Biochemist: A tryptophan sits in a loop at this site, beside an arginine-bearing helix. The target is a glycoside hydrolase family protein from Enterobacterales, possibly a single domain, and the design is a helical minibinder.

Target: TQQQVDILVKVPFDDKTKASLYSFTFNVGTSAFARSTLLKKLNAGDQYGACEEMKRWVYAGGSVWRGLVSRRDAESALCHGNL

Starting design: MSKEEKKIKKEKKKKLKILKKELKKKAKKKGLSHLKLSSSIRQFYFRIFKSILEDLEEAIEKNDFEIMEKSAIEALKFLKIMA

The two are predicted to dock like this:
């Protein structure tokens, strides 16, 4: 997972952003990450927008899950440098 | 669903409930032992681990066996990462 994230991200990113993206991609899968608007925004230099895109990924089996909401909030916060 | 399939799912759910209890106990123990990590990264990993346990608990409530298995596997992987 870490190797795939490092290959796909074409901009510099710090250790907090790395931990956030590794956790996110570990959960949603590298294929979903590779196709994501999150990755497109990140590679376009829009890190704020990329960190916000994480919050959308809260569905499993067609419904919102409490654990995914909590996880995305933590991942977004660390991505923003706020944790 | 066949009689055998119902029995197998009932046994799996019982095992995953036991695993959930063990993982919650380890989460309390690991929280005390993570003084070596940076404050931000330590807080992040604990928030992620707790969120995965929330998903496992909700999956047990909903009888969602796919998410039960995914959440249990991911929780075990995160426990290893935090070790």
């Amino acid at each position: 997972t870490q190797q795939q994230v490092d290959i796909l991200v074409k901009v510099p990113f710090d250790d907090k952003t790395k931990a956030s993206l590794y956790s996110f991609t570990f959960n949603v899968g590298t294929s979903a990450f590779a196709r994501s608007t999150l990755l497109k925004k990140l590679n376009a230099g829009d890190q704020y927008g990329a960190c916000e895109e994480m919050k959308r990924w809260v569905y499993a089996g067609g419904s919102v899950w409490r654990g995914l909401v909590s996880r995305r909030d933590a991942e977004s916060a660390l991505c923003h440098g706020n944790l | 669903m066949s009689k055998e399939e119902k029995k197998i799912k009932k046994e799996k759910k019982k095992k995953l409930k036991i695993l959930k209890k063990e993982l919650k106990k380890k989460a309390k123990k690991k929280g005390l032992s993570h003084l070596k990590l940076s404050s931000s990264i330590r807080q992040f990993y604990f928030r992620i681990f707790k969120s995965i346990l929330e998903d496992l608990e909700e999956a047990i409530e909903k009888n969602d066996f796919e998410i039960m298995e995914k959440s249990a596997i991911e929780a075990l992987k995160f426990l290893k990462i935090m070790a």

Structural biologist: The structures and every shift in binding are computed, with no measurement to confirm them.

Biochemist: The first mutant swaps binder Ile52 to Lys and Glu61 to Ile. Ile52 rests against target Arg71, while Glu61 grazes target Arg66. What happens?

Structural biologist: The predicted effect is negative, so the start remains the working design. Lys52 brings a positive charge close to Arg71, and repulsion is a likely cause, although Ile61 also loses touch with the target. Binder Asp55 gives up its hydrogen bonds to the target backbone.

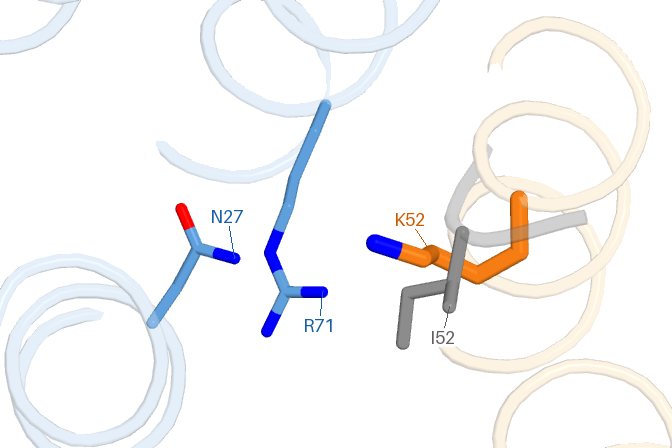
Ile52 to Lys near target Asn27 and Arg71, with the old side chain gray, the new one orange and target residues blue. Dashes in these pictures mark polar contacts in a single prediction; the text counts only contacts that most of the models share.

Biochemist: What about Lys62 to Gln with Glu74 to Tyr? Lys62 lies on target Trp65. Glu74 packs against target Phe26 and Asn27, hydrogen-bonds to Asn27 and forms a salt bridge with Arg71.

Structural biologist: The modelled interaction gets much weaker. Gln62 leaves the tryptophan, and Tyr74 keeps the packing but neither polar link. Binder Ser51 and Asp55 engage Arg71 instead, apparently without compensating.

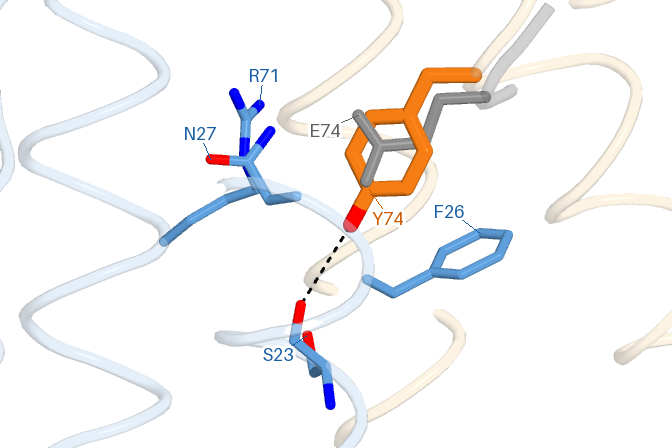
Glu74 to Tyr, with target Ser23, Phe26, Asn27 and Arg71.

Biochemist: Arg47 to Gly comes with Phe78 to His. The arginine touches target Ala74, and the phenylalanine meets target Ser23 and Phe26.

Structural biologist: That mutant underperforms in silico. Neither new residue holds a steady contact. Glycine may also loosen the second helix, but the two effects cannot be separated.

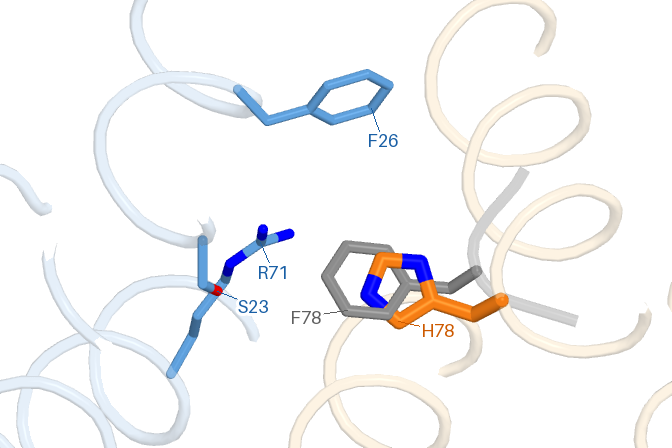
Phe78 to His, with target Ser23, Phe26 and Arg71.

Biochemist: And Glu61 to Val with Lys62 to Tyr, where the old residues brush target Arg66 and cover Trp65?

Structural biologist: The prediction hardly moves, and neither swap is kept. Both positions lose contact, while binder Glu54 gains a salt bridge to Arg66 that may offset the loss. An aromatic ring near a tryptophan does not necessarily stack on it.

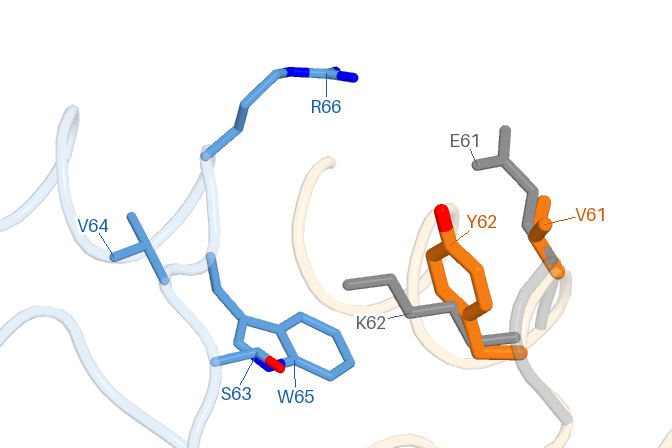
Lys62 to Tyr and Glu61 to Val, beside target Ser63, Val64, Trp65 and Arg66.

Biochemist: Take Glu58 to Met and Phe78 to Glu. Glu58 lies against target Trp65 and holds Arg66 by a salt bridge and a backbone hydrogen bond. Phe78 meets target Ser23 and Phe26.

Structural biologist: Computed binding is about level, so the working design stands. Met58 retains only the tryptophan contact, and Glu78 has no steady partner. Both the links to Arg66 and the ring at 78 seem dispensable here.

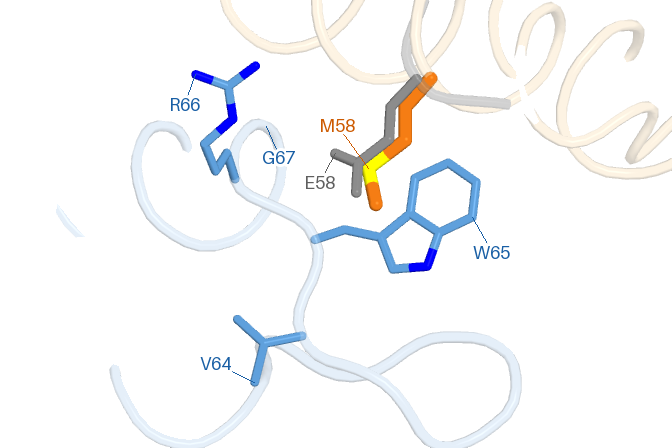
Glu58 to Met, with target Val64, Trp65, Arg66 and Gly67.

Biochemist: How about Ser40 to Pro and Ile48 to Val? Ser40 touches target Leu83 and hydrogen-bonds to its backbone. Ile48 packs against target Arg71 and Glu75.

Structural biologist: This pair outperforms in silico and becomes the working design. Pro40 loses the hydrogen bond but touches target Lys16 as well as Leu83, and Val48 contacts only Arg71. Proline may steady the early part of the helix, or the smaller valine may fit more easily.

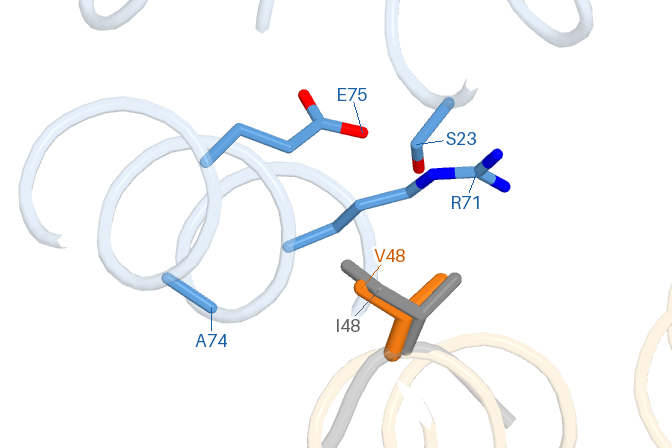
Ile48 to Val, with target Ser23, Arg71, Ala74 and Glu75.

Biochemist: On that background, consider Ser51 to Gly and Ile73 to Lys. Ser51 nestles against target Gly67, Ser70 and Arg71, while Ile73 has no steady partner.

Structural biologist: The model sees little difference, and the swaps are left behind. Gly51 only skims those residues and Lys73 stays out of contact, suggesting that the serine side chain adds little.

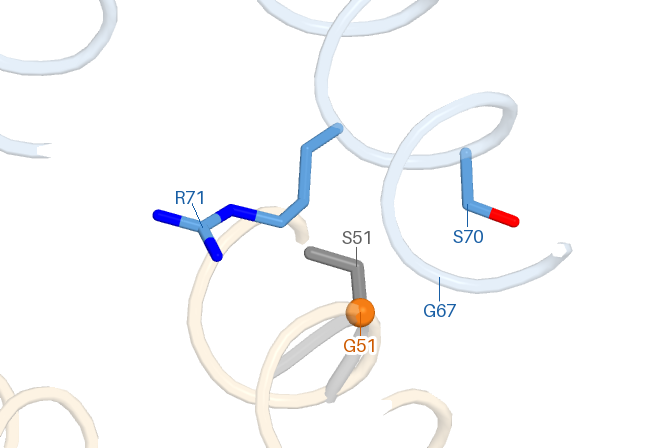
Ser51 to Gly, facing target Gly67, Ser70 and Arg71.

Biochemist: What of Ile41 to Glu with Lys77 to Arg? Ile41 leans on target Asp15 and Lys16, and Lys77 on target Phe26.

Structural biologist: That mutant is less likely to bind, by the model. Arg77 still reaches Phe26, but Glu41 comes away, and binder Phe44 loses target Ala19 and Ser20. A carboxylate near Asp15 may unsettle this end of the interface.

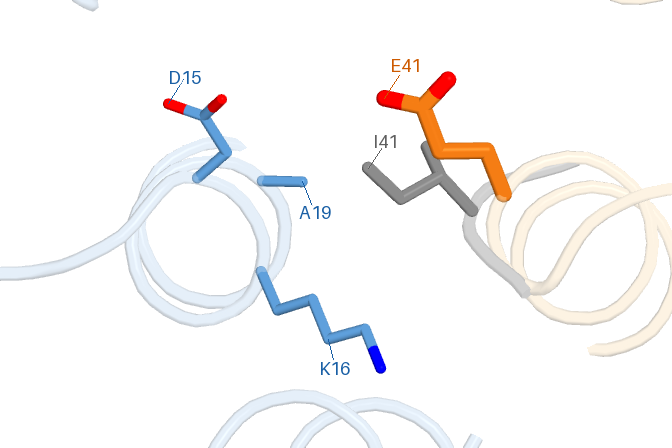
Ile41 to Glu, near target Asp15, Lys16 and Ala19.

Biochemist: Suppose Ser51 to Val is paired with Glu54 to Leu. Ser51 meets target Gly67, Ser70 and Arg71, and Glu54 hydrogen-bonds to that Ser70.

Structural biologist: The change is computed to be unfavorable. Val51 keeps the same neighbors, Leu54 holds nothing, and binder Asp55 loses its bond to the backbone of target Leu68. Crowding by valine or the missing hydrogen bonds could be responsible.

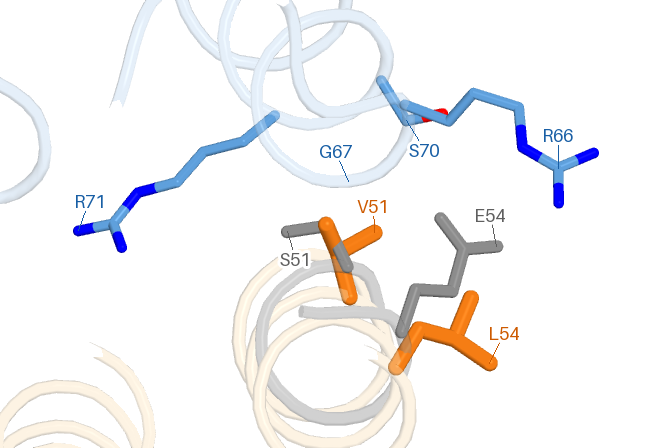
Ser51 to Val and Glu54 to Leu, with target Arg66, Gly67, Ser70 and Arg71.

Biochemist: And Glu58 to Lys with Glu74 to Gln? In the working design, Glu58 just packs on target Trp65, while Glu74 engages target Phe26, Asn27 and Arg71.

Structural biologist: The predicted effect is roughly neutral, so both glutamates stay. Lys58 still lies on the tryptophan. Gln74 hydrogen-bonds to Asn27, Arg71 and the Phe26 backbone, which suggests that a neutral amide can stand in for the charge.

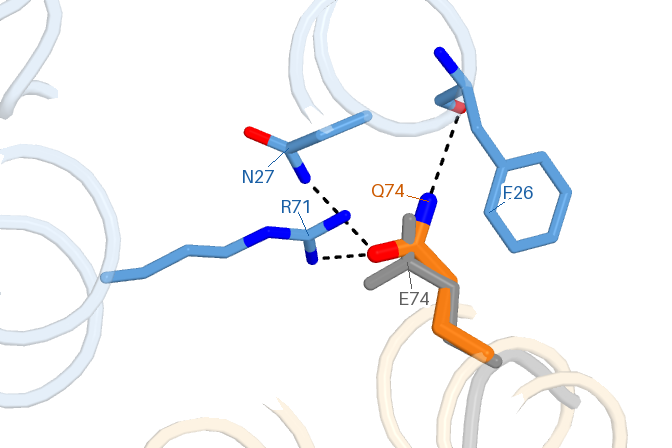
Glu74 to Gln, with target Phe26, Asn27 and Arg71.

Biochemist: Now Phe44 to Leu and Asp64 to Asn. Phe44 sits among target Ala19, Ser20, Ser23, Ala74, Glu75, Leu78 and Leu83. Asp64 grazes target Trp65.

Structural biologist: They perform about equally in silico, and the working design is unchanged. Leu44 misses the serines but keeps the rest of the pocket, so an aliphatic side chain seems adequate. Asn64 remains marginal.

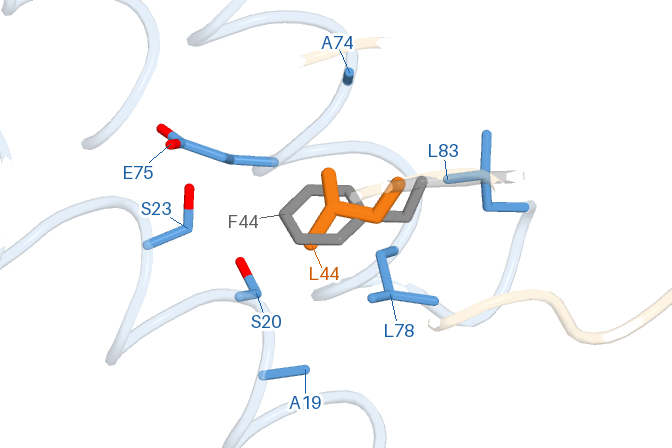
Phe44 to Leu, among target Ala19, Ser20, Ser23, Ala74, Glu75, Leu78 and Leu83.

Biochemist: What follows from Ala59 to Glu and Phe78 to Gln? Ala59 touches target Trp65, and Phe78 now touches only target Ser23.

Structural biologist: Binding becomes far less likely, by the model. Glu59 still meets Trp65, Gln78 loses contact, and binder Ile52 slips off Arg71. Since glutamate at 78 is tolerated in another mutant, suspicion falls on the larger, charged residue at 59, though no mutant isolates it.

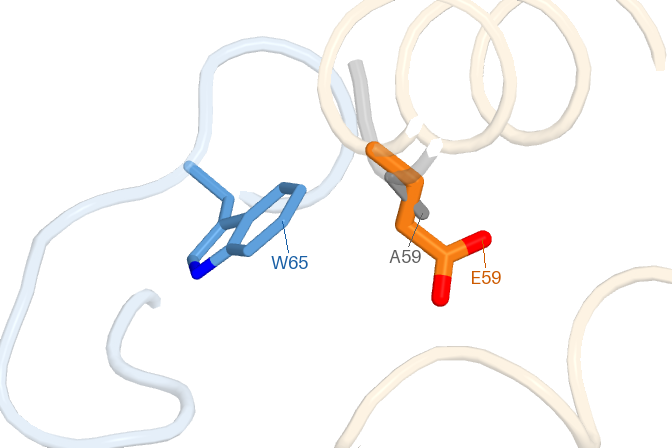
Ala59 to Glu, against target Trp65.

Biochemist: Then there is Ser33 to Leu with Ile41 to Leu. Ser33 is in a loop without target contact, and Ile41 rests on target Asp15 and Lys16.

Structural biologist: The modelled interaction is much the same, and neither is adopted. Leu33 finds no partner, and Leu41 only brushes target Ala19 and Leu78. The exact packing at 41 may matter less than avoiding an acid.

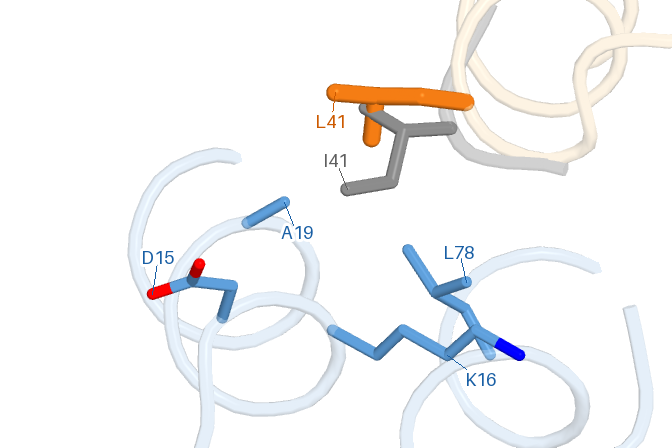
Ile41 to Leu, with target Asp15, Lys16, Ala19 and Leu78.

Biochemist: What about Pro40 to Leu and Val48 to Ser? The proline contacts target Lys16 and Leu83, and the valine contacts Arg71.

Structural biologist: The predicted effect is strongly negative. The model cannot place the binder reliably, so there are no contacts to interpret. Losing nonpolar packing at 48 or adding bulk at 40 is a plausible cause.

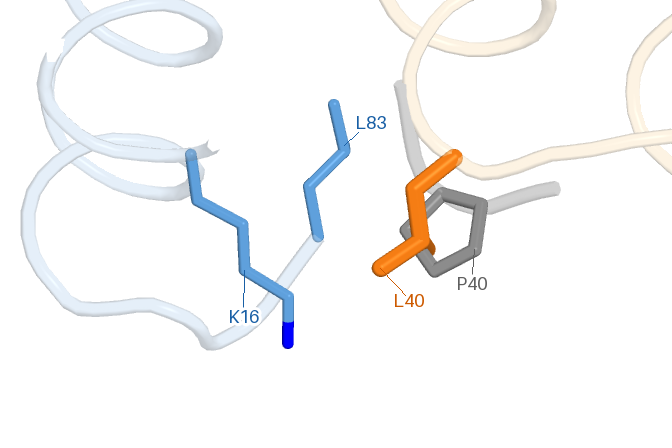
Pro40 to Leu, with target Lys16 and Leu83.

Biochemist: Another mutant combines Phe44 to Trp with Glu74 to Tyr. Phe44 fills the pocket between target Ala19 and Leu78, and Glu74 links target Asn27 and Arg71.

Structural biologist: It underperforms badly in silico. Trp44 hydrogen-bonds to the backbone of target Ala74 but loses Ala19 and Ser20. Tyr74 again lacks both polar links, making it the common suspect, so tryptophan cannot be judged separately.

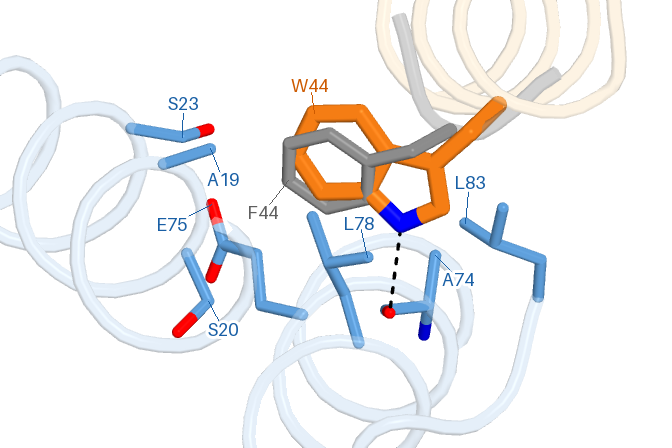
Phe44 to Trp, among target Ala19, Ser20, Ser23, Ala74, Glu75, Leu78 and Leu83.

Biochemist: And Lys70 to Gln with Glu74 to Lys? Lys70 hydrogen-bonds to the backbone of target Asn27, beside Glu74's links to Asn27 and Arg71.

Structural biologist: This is computed to be highly unfavorable. Gln70 lets go, and Lys74 keeps only a bond to the Asn27 backbone. Lysine cannot accept hydrogen bonds from Arg71 and probably repels it.

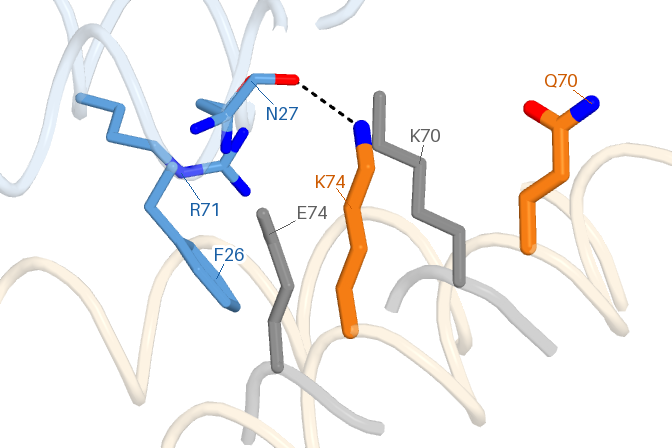
Glu74 to Lys and Lys70 to Gln, with target Phe26, Asn27 and Arg71.

Biochemist: How do Lys62 to Ile and Lys70 to Tyr fare? The lysines contact target Trp65 and the Asn27 backbone, respectively.

Structural biologist: The modelled interaction gets weaker. Ile62 still packs on the tryptophan and Tyr70 still bonds to that backbone, so the contacts do not explain the decline.

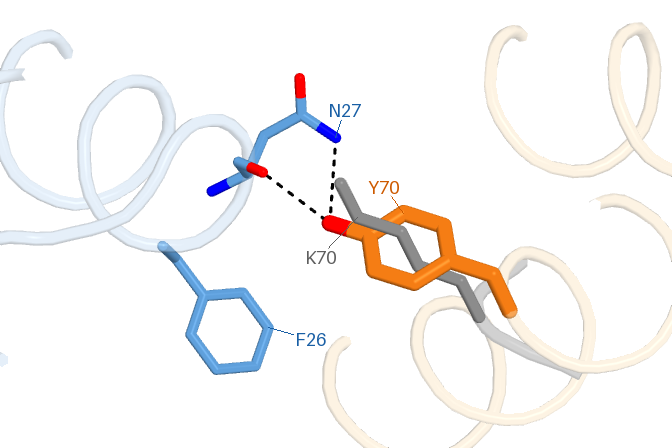
Lys70 to Tyr, near target Phe26 and Asn27.

Biochemist: What about Lys12 to Tyr and Leu16 to Tyr, in the binder's first helix, where neither has a steady target contact?

Structural biologist: The predicted effect is positive, and both enter the working design. Neither tyrosine touches the target steadily, so the contacts offer no explanation. An effect on the binder's own fold is conceivable.

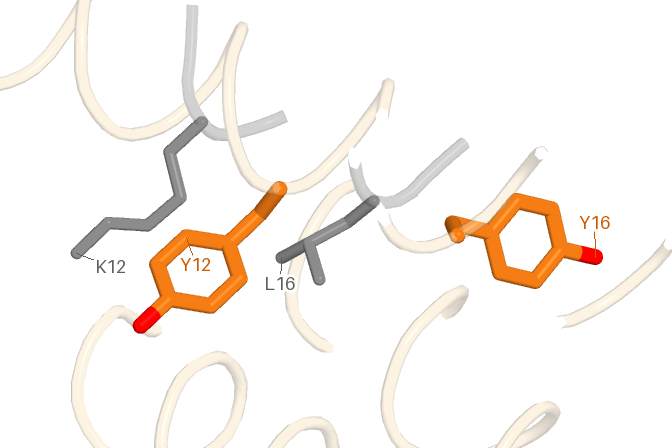
Lys12 to Tyr and Leu16 to Tyr, with the old binder laid onto the new pose and no target residue close enough to draw.

Biochemist: Which design comes out best overall?

Structural biologist: The one carrying Tyr12, Tyr16, Pro40 and Val48. It far outperforms the start in silico, with a confidently predicted interface.

Final design: MSKEEKKIKKEYKKKYKILKKELKKKAKKKGLSHLKLSSPIRQFYFRVFKSILEDLEEAIEKNDFEIMEKSAIEALKFLKIMA

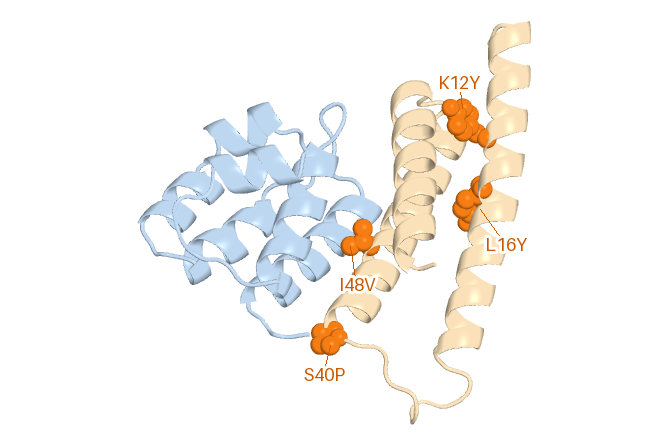
The whole final complex, with the target pale blue, the binder pale orange and side chains that differ from the start as orange spheres.

Biochemist: So what does this target want from a binder?

Structural biologist: The predictions favor surrounding target Arg71 with nonpolar residues at binder positions 48 and 52, plus glutamate or glutamine at 74 to link it to target Asn27. They favor phenylalanine or leucine in the pocket at 44, with proline at 40 and an aliphatic residue at 41. Position 51 does best small, beside Glu54 and Asp55, which hydrogen-bond to target Ser70 and the backbone of Gly67 and Leu68. Against target Trp65, Ala59 is worth keeping, while 58 is permissive.

They argue against lysine at 52 or 74, tyrosine at 74, glutamate at 41 or 59, and Leu40 combined with Ser48. Because every swap comes paired, each single-position preference remains an inference.